Substitutions in an antibody Fv designed against an Aquimarina cupin

The target was the Cupin 2 conserved barrel domain-containing protein from Aquimarina.

Target sequence: MITREINPAGSFKNWDNAKIQELQNSKKSNRVGDILLFEDDRIKVWSILLKPGDQLPFHKHTKNYTWICLTQGVAISHYENGRIVEIKYQKGDVSYYDHDTKGDFVHDLKNTGDLLLKFNTVEYK

Starting Fv, numbered sequentially along each chain: VH: EVTLKESGPALVKPTQTLTLTCTFSGFSLESIDMGVGWIRQPPGKALEWLANIYSEDYKNYNPSLKNRLTISKDTSKNQVVLTMTNMDPVDTATYYCARVFGIRIDVWGQGTMVTVSS VL: DIQMTQSPSSLSASVGDRVTITCLASEDIGFFLAWYQQKPGKAPKLLIYAADDLQSGVPSRFSGSGSGTDYTLTISSLQPEDFATYYCQQLYSSSTTFGGGTKVEIK

In silico complex, binder last:
């Protein structure tokens, strides 16, 4: 996984007005995926499928979670503090977010490439 | 609980360099959406923003003061340092550090009074 | 730089009054506006962020409204502990700026 900063934190002047409106109107859902694949007392497992041009709208991460990228592709993510990053995924990329130490955050994710992007996420209760 | 505390000299002579340290706890600058800012307030006057530093080591400075300001962090010590060169009596103020979290500045230190006099 | 103009610069009101304070931005800042309360000798305290979102632990008599360039802080029923100076701040640009402040005095 390779990231490139497009816009630094602290400024919204380079954001599209439509994206600013999306952030303002977001309910900051805790939903980290589209389709629930599995749930028990310990975890939820979600599937995310983004066609070229599709996005996950702004959502809040409030739990520890692991994401696994099942395809390769390119995405853009906006953060609530103004930061914008471009992300180049490789098939098999995986990462854990330690919410207990790092706290909440809010972002979106848009598929800006020509390939299907697919993720599974494991959300820990 | 999130806390921040400013430390540094109470008195500085004109032309000297001021160095202030913000020591914080309850959050980390390794966290997404986290930053620390410095704000000052001259006696009886309004708040004036000085600088922010973010977890990605990105830095923003007040344009009117940017030639005099340097902000840095030591993430392992939970510290942020502000340096301001060529101090003048008009820079006499209370200096605050505060947590920048997303689109808000939500927790402030108690402030430290810095007097600049000859 | 985005200038933030607060009005009035000071006001006096009685306990129980509805108080409004305005903040005008020199350009469209969207919803990226915060309100702070500062009591003498104390650090500022965040009241409102994102124009109308109430910070945790802040009494519900405080509310924010506005968009674009015009913003308002409202205290629906003024209490003795609300005697303070209030500041707005834009967080739209990397050069964040504060308003000049509004001092609220209890009659």
């Amino acid at each position: 996984m390779i990231t490139r900063e497009i816009n630094p934190a602290g400024s919204f002047k380079n954001w599209d007005n439509a994206k600013i409106q999306e952030l303002q109107n977001s309910k900051k859902s805790n939903r980290v995926g589209d389709i629930l694949l599995f749930e028990d007392d310990r975890i939820k497992v979600w599937s995310i499928l983004l066609k070229p041009g599709d996005q996950l709208p702004f959502h809040k991460h409030t739990k520890n979670y692991t994401w696994i990228c099942l395809t390769q592709g390119v995405a853009i993510s906006h953060y609530e503090n103004g930061r914008i990053v471009e992300i180049k995924y490789q098939k098999g990329d995986v990462s854990y977010y330690d919410h207990d130490t790092k706290g909440d955050f809010v972002h979106d994710l848009k598929n800006t490439g020509d390939l299907l992007l697919k993720f599974n996420t494991v959300e820990y209760k | 609980e999130v806390t921040l505390k400013e430390s540094g000299p109470a008195l500085v002579k004109p032309t000297q360099t001021l160095t202030l340290t913000c020591t914080f706890s309850g959050f980390s600058l390794e966290s997404i959406d986290m930053g620390v800012g410095w704000i000052r307030q001259p006696p009886g006057k309004a708040l004036e923003w000085l600088a922010n530093i973010y977890s990605e080591d990105y830095k923003n400075y007040n344009p009117s003061l940017k030639n005099r300001l340097t902000i840095s962090k030591d993430t392992s010590k939970n510290q942020v340092v502000l340096t301001m060169t060529n101090m003048d009596p008009v820079d006499t103020a209370t200096y605050y550090c505060a947590r920048v979290f997303g689109i808000r500045i939500d927790v402030w230190g108690q402030g430290t009074m810095v007097t600049v006099s000859s | 730089d985005i200038q933030m103009t607060q009005s009035p610069s000071s006001l006096s009101a009685s306990v129980g009054d509805r108080v409004t304070i305005t903040c005008l931005a020199s350009e469209d800042i969207g919803f990226f506006l915060a309100w702070y309360q500062q009591k003498p000798g104390k650090a500022p305290k965040l009241l409102i962020y994102a124009a109308d979102d109430l910070q945790s632990g802040v009494p519900s008599r405080f509310s924010g409204s506005g968009s674009g360039t015009d913003y308002t802080l409202t205290i629906s029923s003024l209490q003795p502990e609300d005697f303070a100076t209030y500041y707005c701040q834009q967080l739209y640009s990397s050069s964040t700026t504060f308003g000049g402040g509004t001092k609220v005095e209890i009659k």

All structures were computed, and the effects on binding were estimated from them without experimental testing.

(1) Light-chain Phe32→Val, in CDR-L1, came out behind the starting design, the initial reference, in the prediction. The phenylalanine had rested against the target's loop residue Phe12 and helical Ile20, whereas valine kept only Phe12. Although heavy-chain Tyr54 gained a contact with target Gly10, valine was probably too short to span this hydrophobic patch.

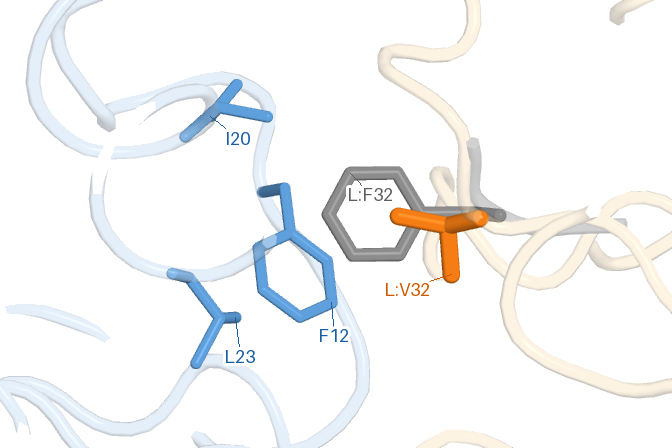
Light-chain Phe32→Val, with the old side chain gray, the new one orange, and target Phe12, Ile20 and Leu23 blue. Here and below, any dashes link polar atoms that lie close in one sampled model; the text counts only contacts that most of the models share.

(2) Heavy-chain Tyr54→Phe, in CDR-H2, ranked about level with the reference and was not retained. Both rings lay against target Ala9, and phenylalanine also met Gly10, suggesting that the hydroxyl contributed little.

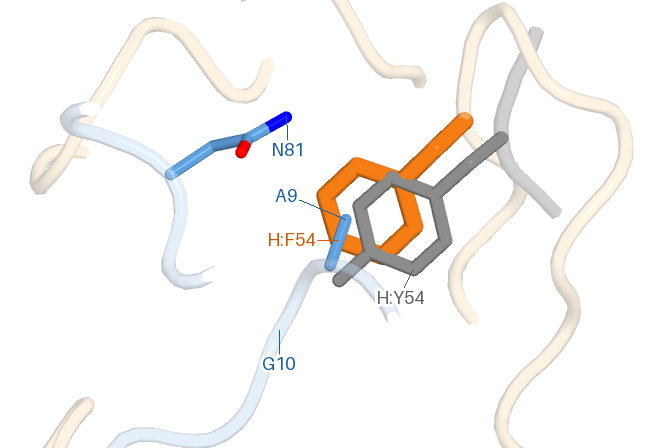
Heavy-chain Tyr54→Phe beside target Ala9, Gly10 and Asn81.

(3) Heavy-chain Tyr54→Glu, at the same position, gave a poorer predicted binder. Glutamate only grazed target Ala9, against which tyrosine had packed. Together with the preceding variant, this implied that a flat aromatic ring covered the target's small loop residues better than a flexible, charged side chain.

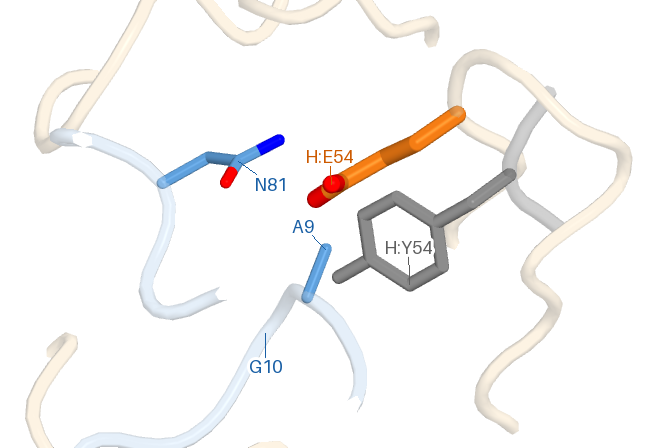
Heavy-chain Tyr54→Glu with target Ala9, Gly10 and Asn81.

(4) For light-chain Phe31→Val, in CDR-L1, the predicted effect was strongly negative. Phenylalanine had stretched across Ile20, Leu23 and Gln24 on a target helix, but valine reached only Gln24. Losing the packing against the helix's hydrophobic side chains plausibly accounted for the large penalty.

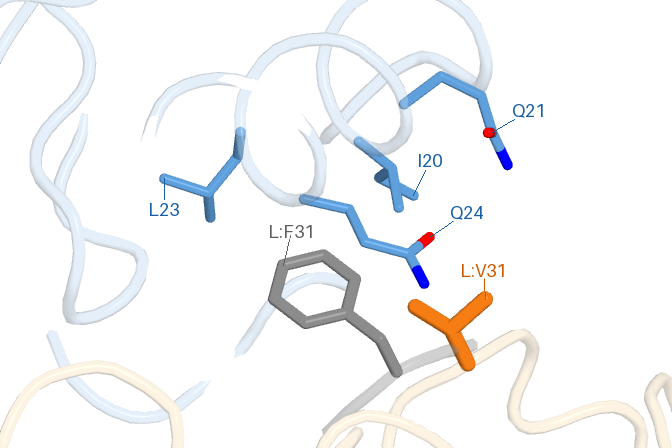
Light-chain Phe31→Val near target Ile20, Gln21, Leu23 and Gln24.

(5) Heavy-chain Asp33→Asn, in CDR-H1, left predicted binding essentially unchanged, and aspartate stayed. The amide removed a negative charge close to target Glu80 and settled against Phe105. The apparent repulsion may therefore have cost little, or its relief was offset elsewhere.

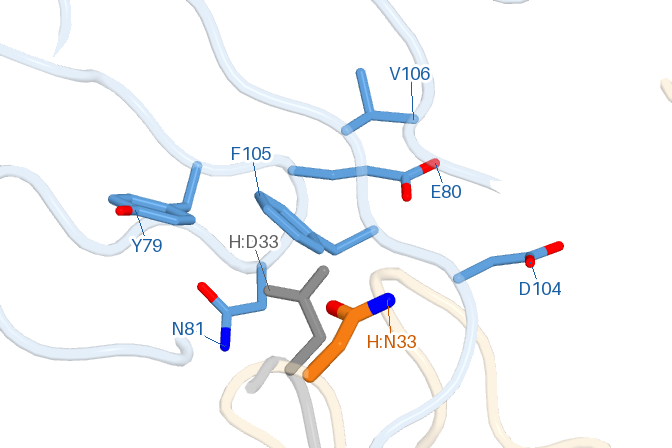
Heavy-chain Asp33→Asn among target residues including Glu80, Asn81 and Phe105.

(6) Light-chain Leu91→His, in CDR-L3, ranked worse than the reference. Both residues made only marginal contact with target Gly10 and Phe12, so the interface contacts did not explain the result.

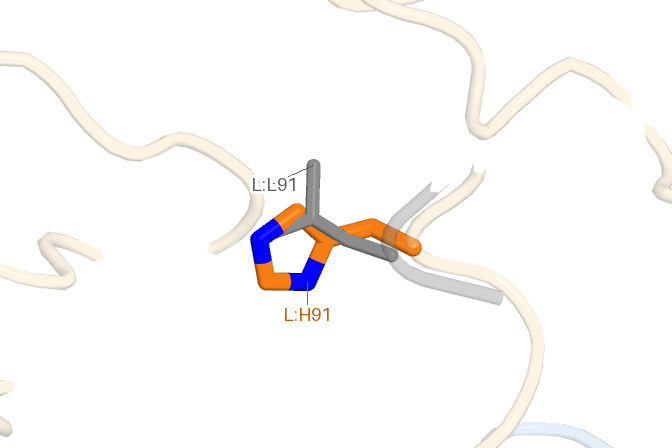
Light-chain Leu91→His, with no target residue near enough to be drawn.

(7) Heavy-chain Gly102→Glu, in CDR-H3, was expected to reduce affinity. Glycine had merely brushed target Glu80 and Asn81, while glutamate brought a carboxylate close to Glu80. Repulsion was a likely cause, although the loop may also have depended on glycine's backbone freedom.

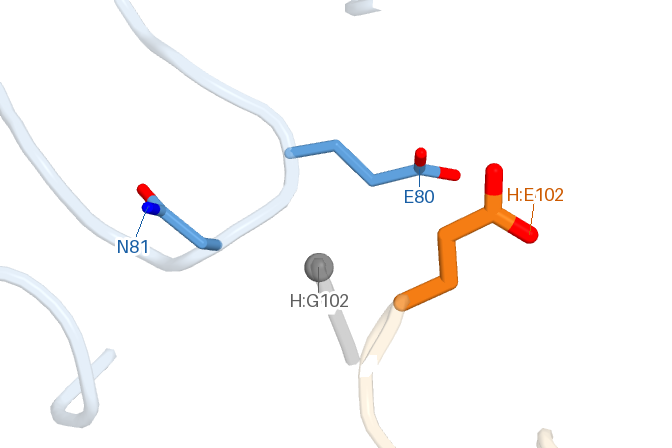
Heavy-chain Gly102→Glu beside target Glu80 and Asn81.

(8) With light-chain Phe32→Met, in CDR-L1, the variant fell behind in the prediction. Like valine, methionine preserved the contact with target Phe12 and lost that with Ile20. A longer hydrophobic chain was thus insufficient, which pointed to a need for the ring's breadth and rigidity.

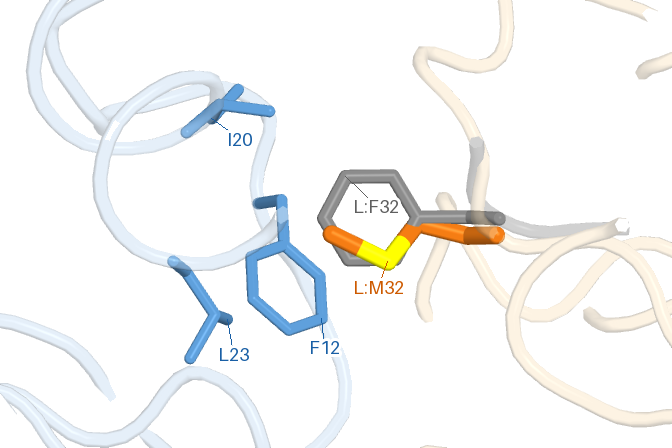
Light-chain Phe32→Met with target Phe12, Ile20 and Leu23.

(9) Heavy-chain Tyr58→His, in CDR-H2, produced a better predicted binder, which became the reference. Tyrosine had contacted target Pro8 and Ala9; histidine kept only Pro8, while heavy-chain Tyr54 gained Gly10. The smaller ring may have let the target loop seat more comfortably. However, the Gly10 contact had also appeared in a poorer variant, so it was an incomplete explanation.

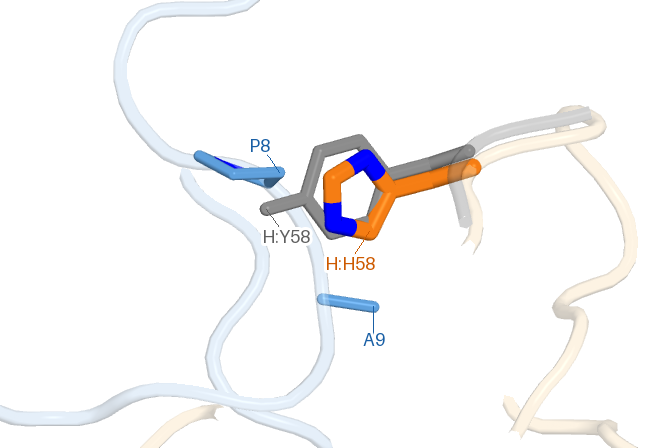
Heavy-chain Tyr58→His next to target Pro8 and Ala9.

(10) Heavy-chain Ile32→Pro, in CDR-H1, came out ahead in the prediction and was carried forward with heavy-chain His58. In the reference, isoleucine packed only against target Tyr79, although it had also reached Tyr97 and Phe105 in the starting design. Proline engaged this whole aromatic cluster and preserved the backbone hydrogen bond to target Asn81. Its compact ring probably suited the aromatic faces and may have steadied the loop.

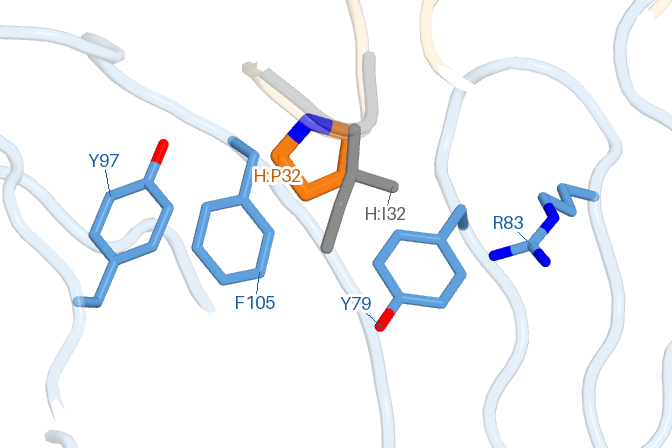
Heavy-chain Ile32→Pro among target Tyr79, Arg83, Tyr97 and Phe105.

(11) The predicted effect of heavy-chain Glu56→Gln, in CDR-H2, was roughly neutral, and the reference stood. Glutamine gave up the salt bridge to target Arg83 but still lay against that residue. The charge pair apparently added little, as often happens when the cost of displacing water offsets the attraction.

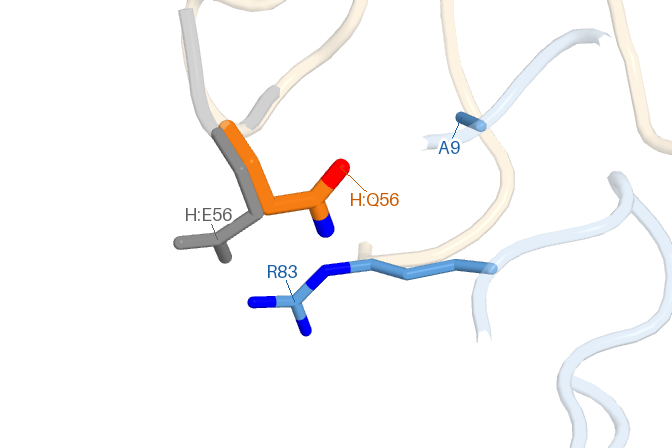
Heavy-chain Glu56→Gln near target Ala9 and Arg83.

(12) Heavy-chain Ser28→Asp, in CDR-H1, ranked much the same as the reference and was set aside. Serine had scarcely reached target Thr101 and Lys102. Aspartate packed against Lys102, and heavy-chain Asp33 gained a hydrogen bond to the backbone of target Asn81, but these additions brought no evident computed advantage.

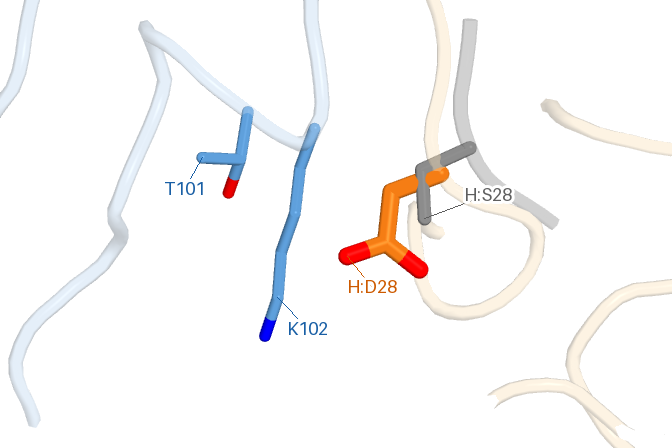
Heavy-chain Ser28→Asp beside target Thr101 and Lys102.

(13) Heavy-chain Phe101→Asn, in CDR-H3, made no appreciable difference to the prediction, so phenylalanine remained. The ring had only skimmed target Asp104, and asparagine formed no persistent target contact. This limited involvement probably explained why it was easier to replace than the CDR-L1 phenylalanines.

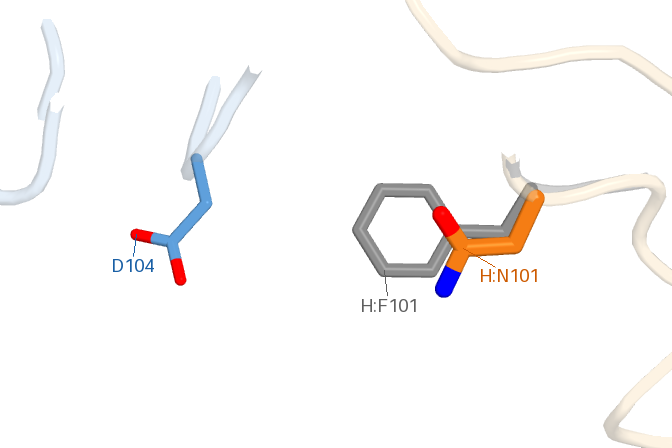
Heavy-chain Phe101→Asn with target Asp104.

(14) Heavy-chain Ile103→Lys, in CDR-H3, had a negative predicted effect. Isoleucine had rested on target Phe12 and Glu80; lysine kept Glu80, lost Phe12 and placed its charge near target Lys28. Target Leu23 also exchanged light-chain Phe31 for light-chain Phe32 as a partner, and the backbone of light-chain Ala50 gained a hydrogen bond to target Gln24. Lost hydrophobic packing and added repulsion presumably outweighed any benefit from these adjustments.

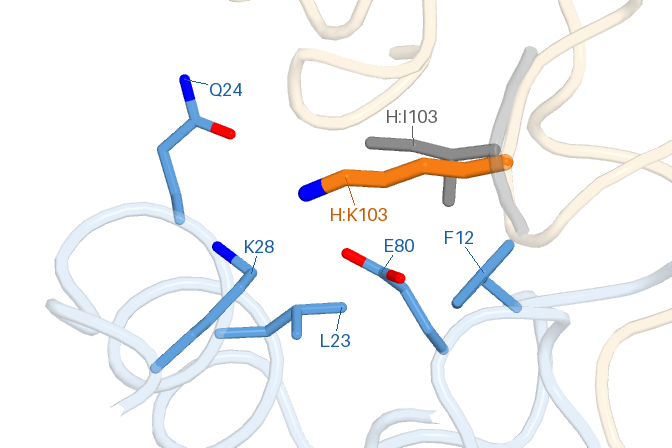
Heavy-chain Ile103→Lys among target Phe12, Leu23, Gln24, Lys28 and Glu80.

(15) Heavy-chain Ser31→Gly, in CDR-H1, was expected to enhance affinity and was retained. Serine had packed against target Lys102 and hydrogen-bonded to the backbones of Lys102 and Asp104, whereas glycine only lightly touched Tyr97 and Lys102. Elsewhere, heavy-chain Ser28 now met target Thr101, heavy-chain Asp33 bonded to the backbone of target Asn81, and heavy-chain Phe101 settled on target Asp104. Removing the side chain may have allowed a closer fit of the surrounding loops, worth more than the bonds surrendered.

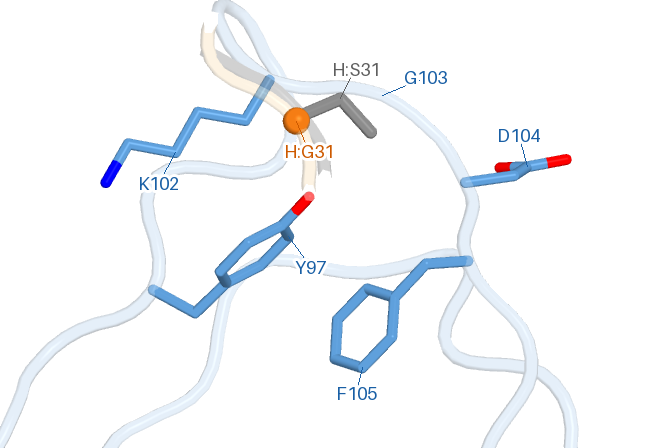
Heavy-chain Ser31→Gly near target residues including Tyr97, Lys102 and Asp104.

The best design overall combined heavy-chain Ser31→Gly/Ile32→Pro/Tyr58→His with the unchanged light chain. It ranked far better than the start, and its interface was predicted with confidence.

Final Fv: VH: EVTLKESGPALVKPTQTLTLTCTFSGFSLEGPDMGVGWIRQPPGKALEWLANIYSEDHKNYNPSLKNRLTISKDTSKNQVVLTMTNMDPVDTATYYCARVFGIRIDVWGQGTMVTVSS VL: DIQMTQSPSSLSASVGDRVTITCLASEDIGFFLAWYQQKPGKAPKLLIYAADDLQSGVPSRFSGSGSGTDYTLTISSLQPEDFATYYCQQLYSSSTTFGGGTKVEIK

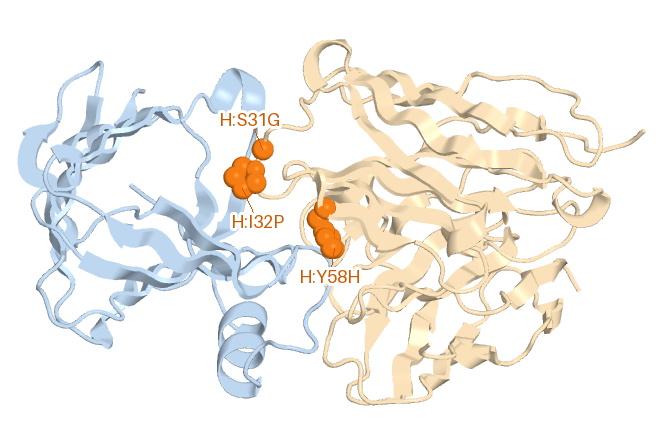
The final complex, with the target pale blue, the binder pale orange, and side chains that differ from the start as orange spheres.

Against this target, the predictions favored hydrophobic coverage of Phe12 and the helix bearing Ile20 and Leu23, supplied by phenylalanines at light-chain positions 31 and 32 and isoleucine at heavy-chain position 103. On the heavy chain, they preferred glycine at 31 and proline at 32 beside the target's aromatic cluster, and an aromatic ring at 54 and histidine at 58 along target Pro8 to Gly10. Light-chain Tyr92 and Ser94 added backbone hydrogen bonds to target Phe12 and Gly10, respectively, but their side chains were not varied.

The predictions disfavored non-aromatic replacements of the CDR-L1 phenylalanines, especially light-chain Phe31, as well as histidine at light-chain position 91, glutamate at heavy-chain position 54, and new CDR-H3 charges near like charges on target Glu80 or Lys28. They were largely indifferent to neutralizing heavy-chain Asp33 or Glu56, and appeared to reward close shape matching more than individual polar contacts.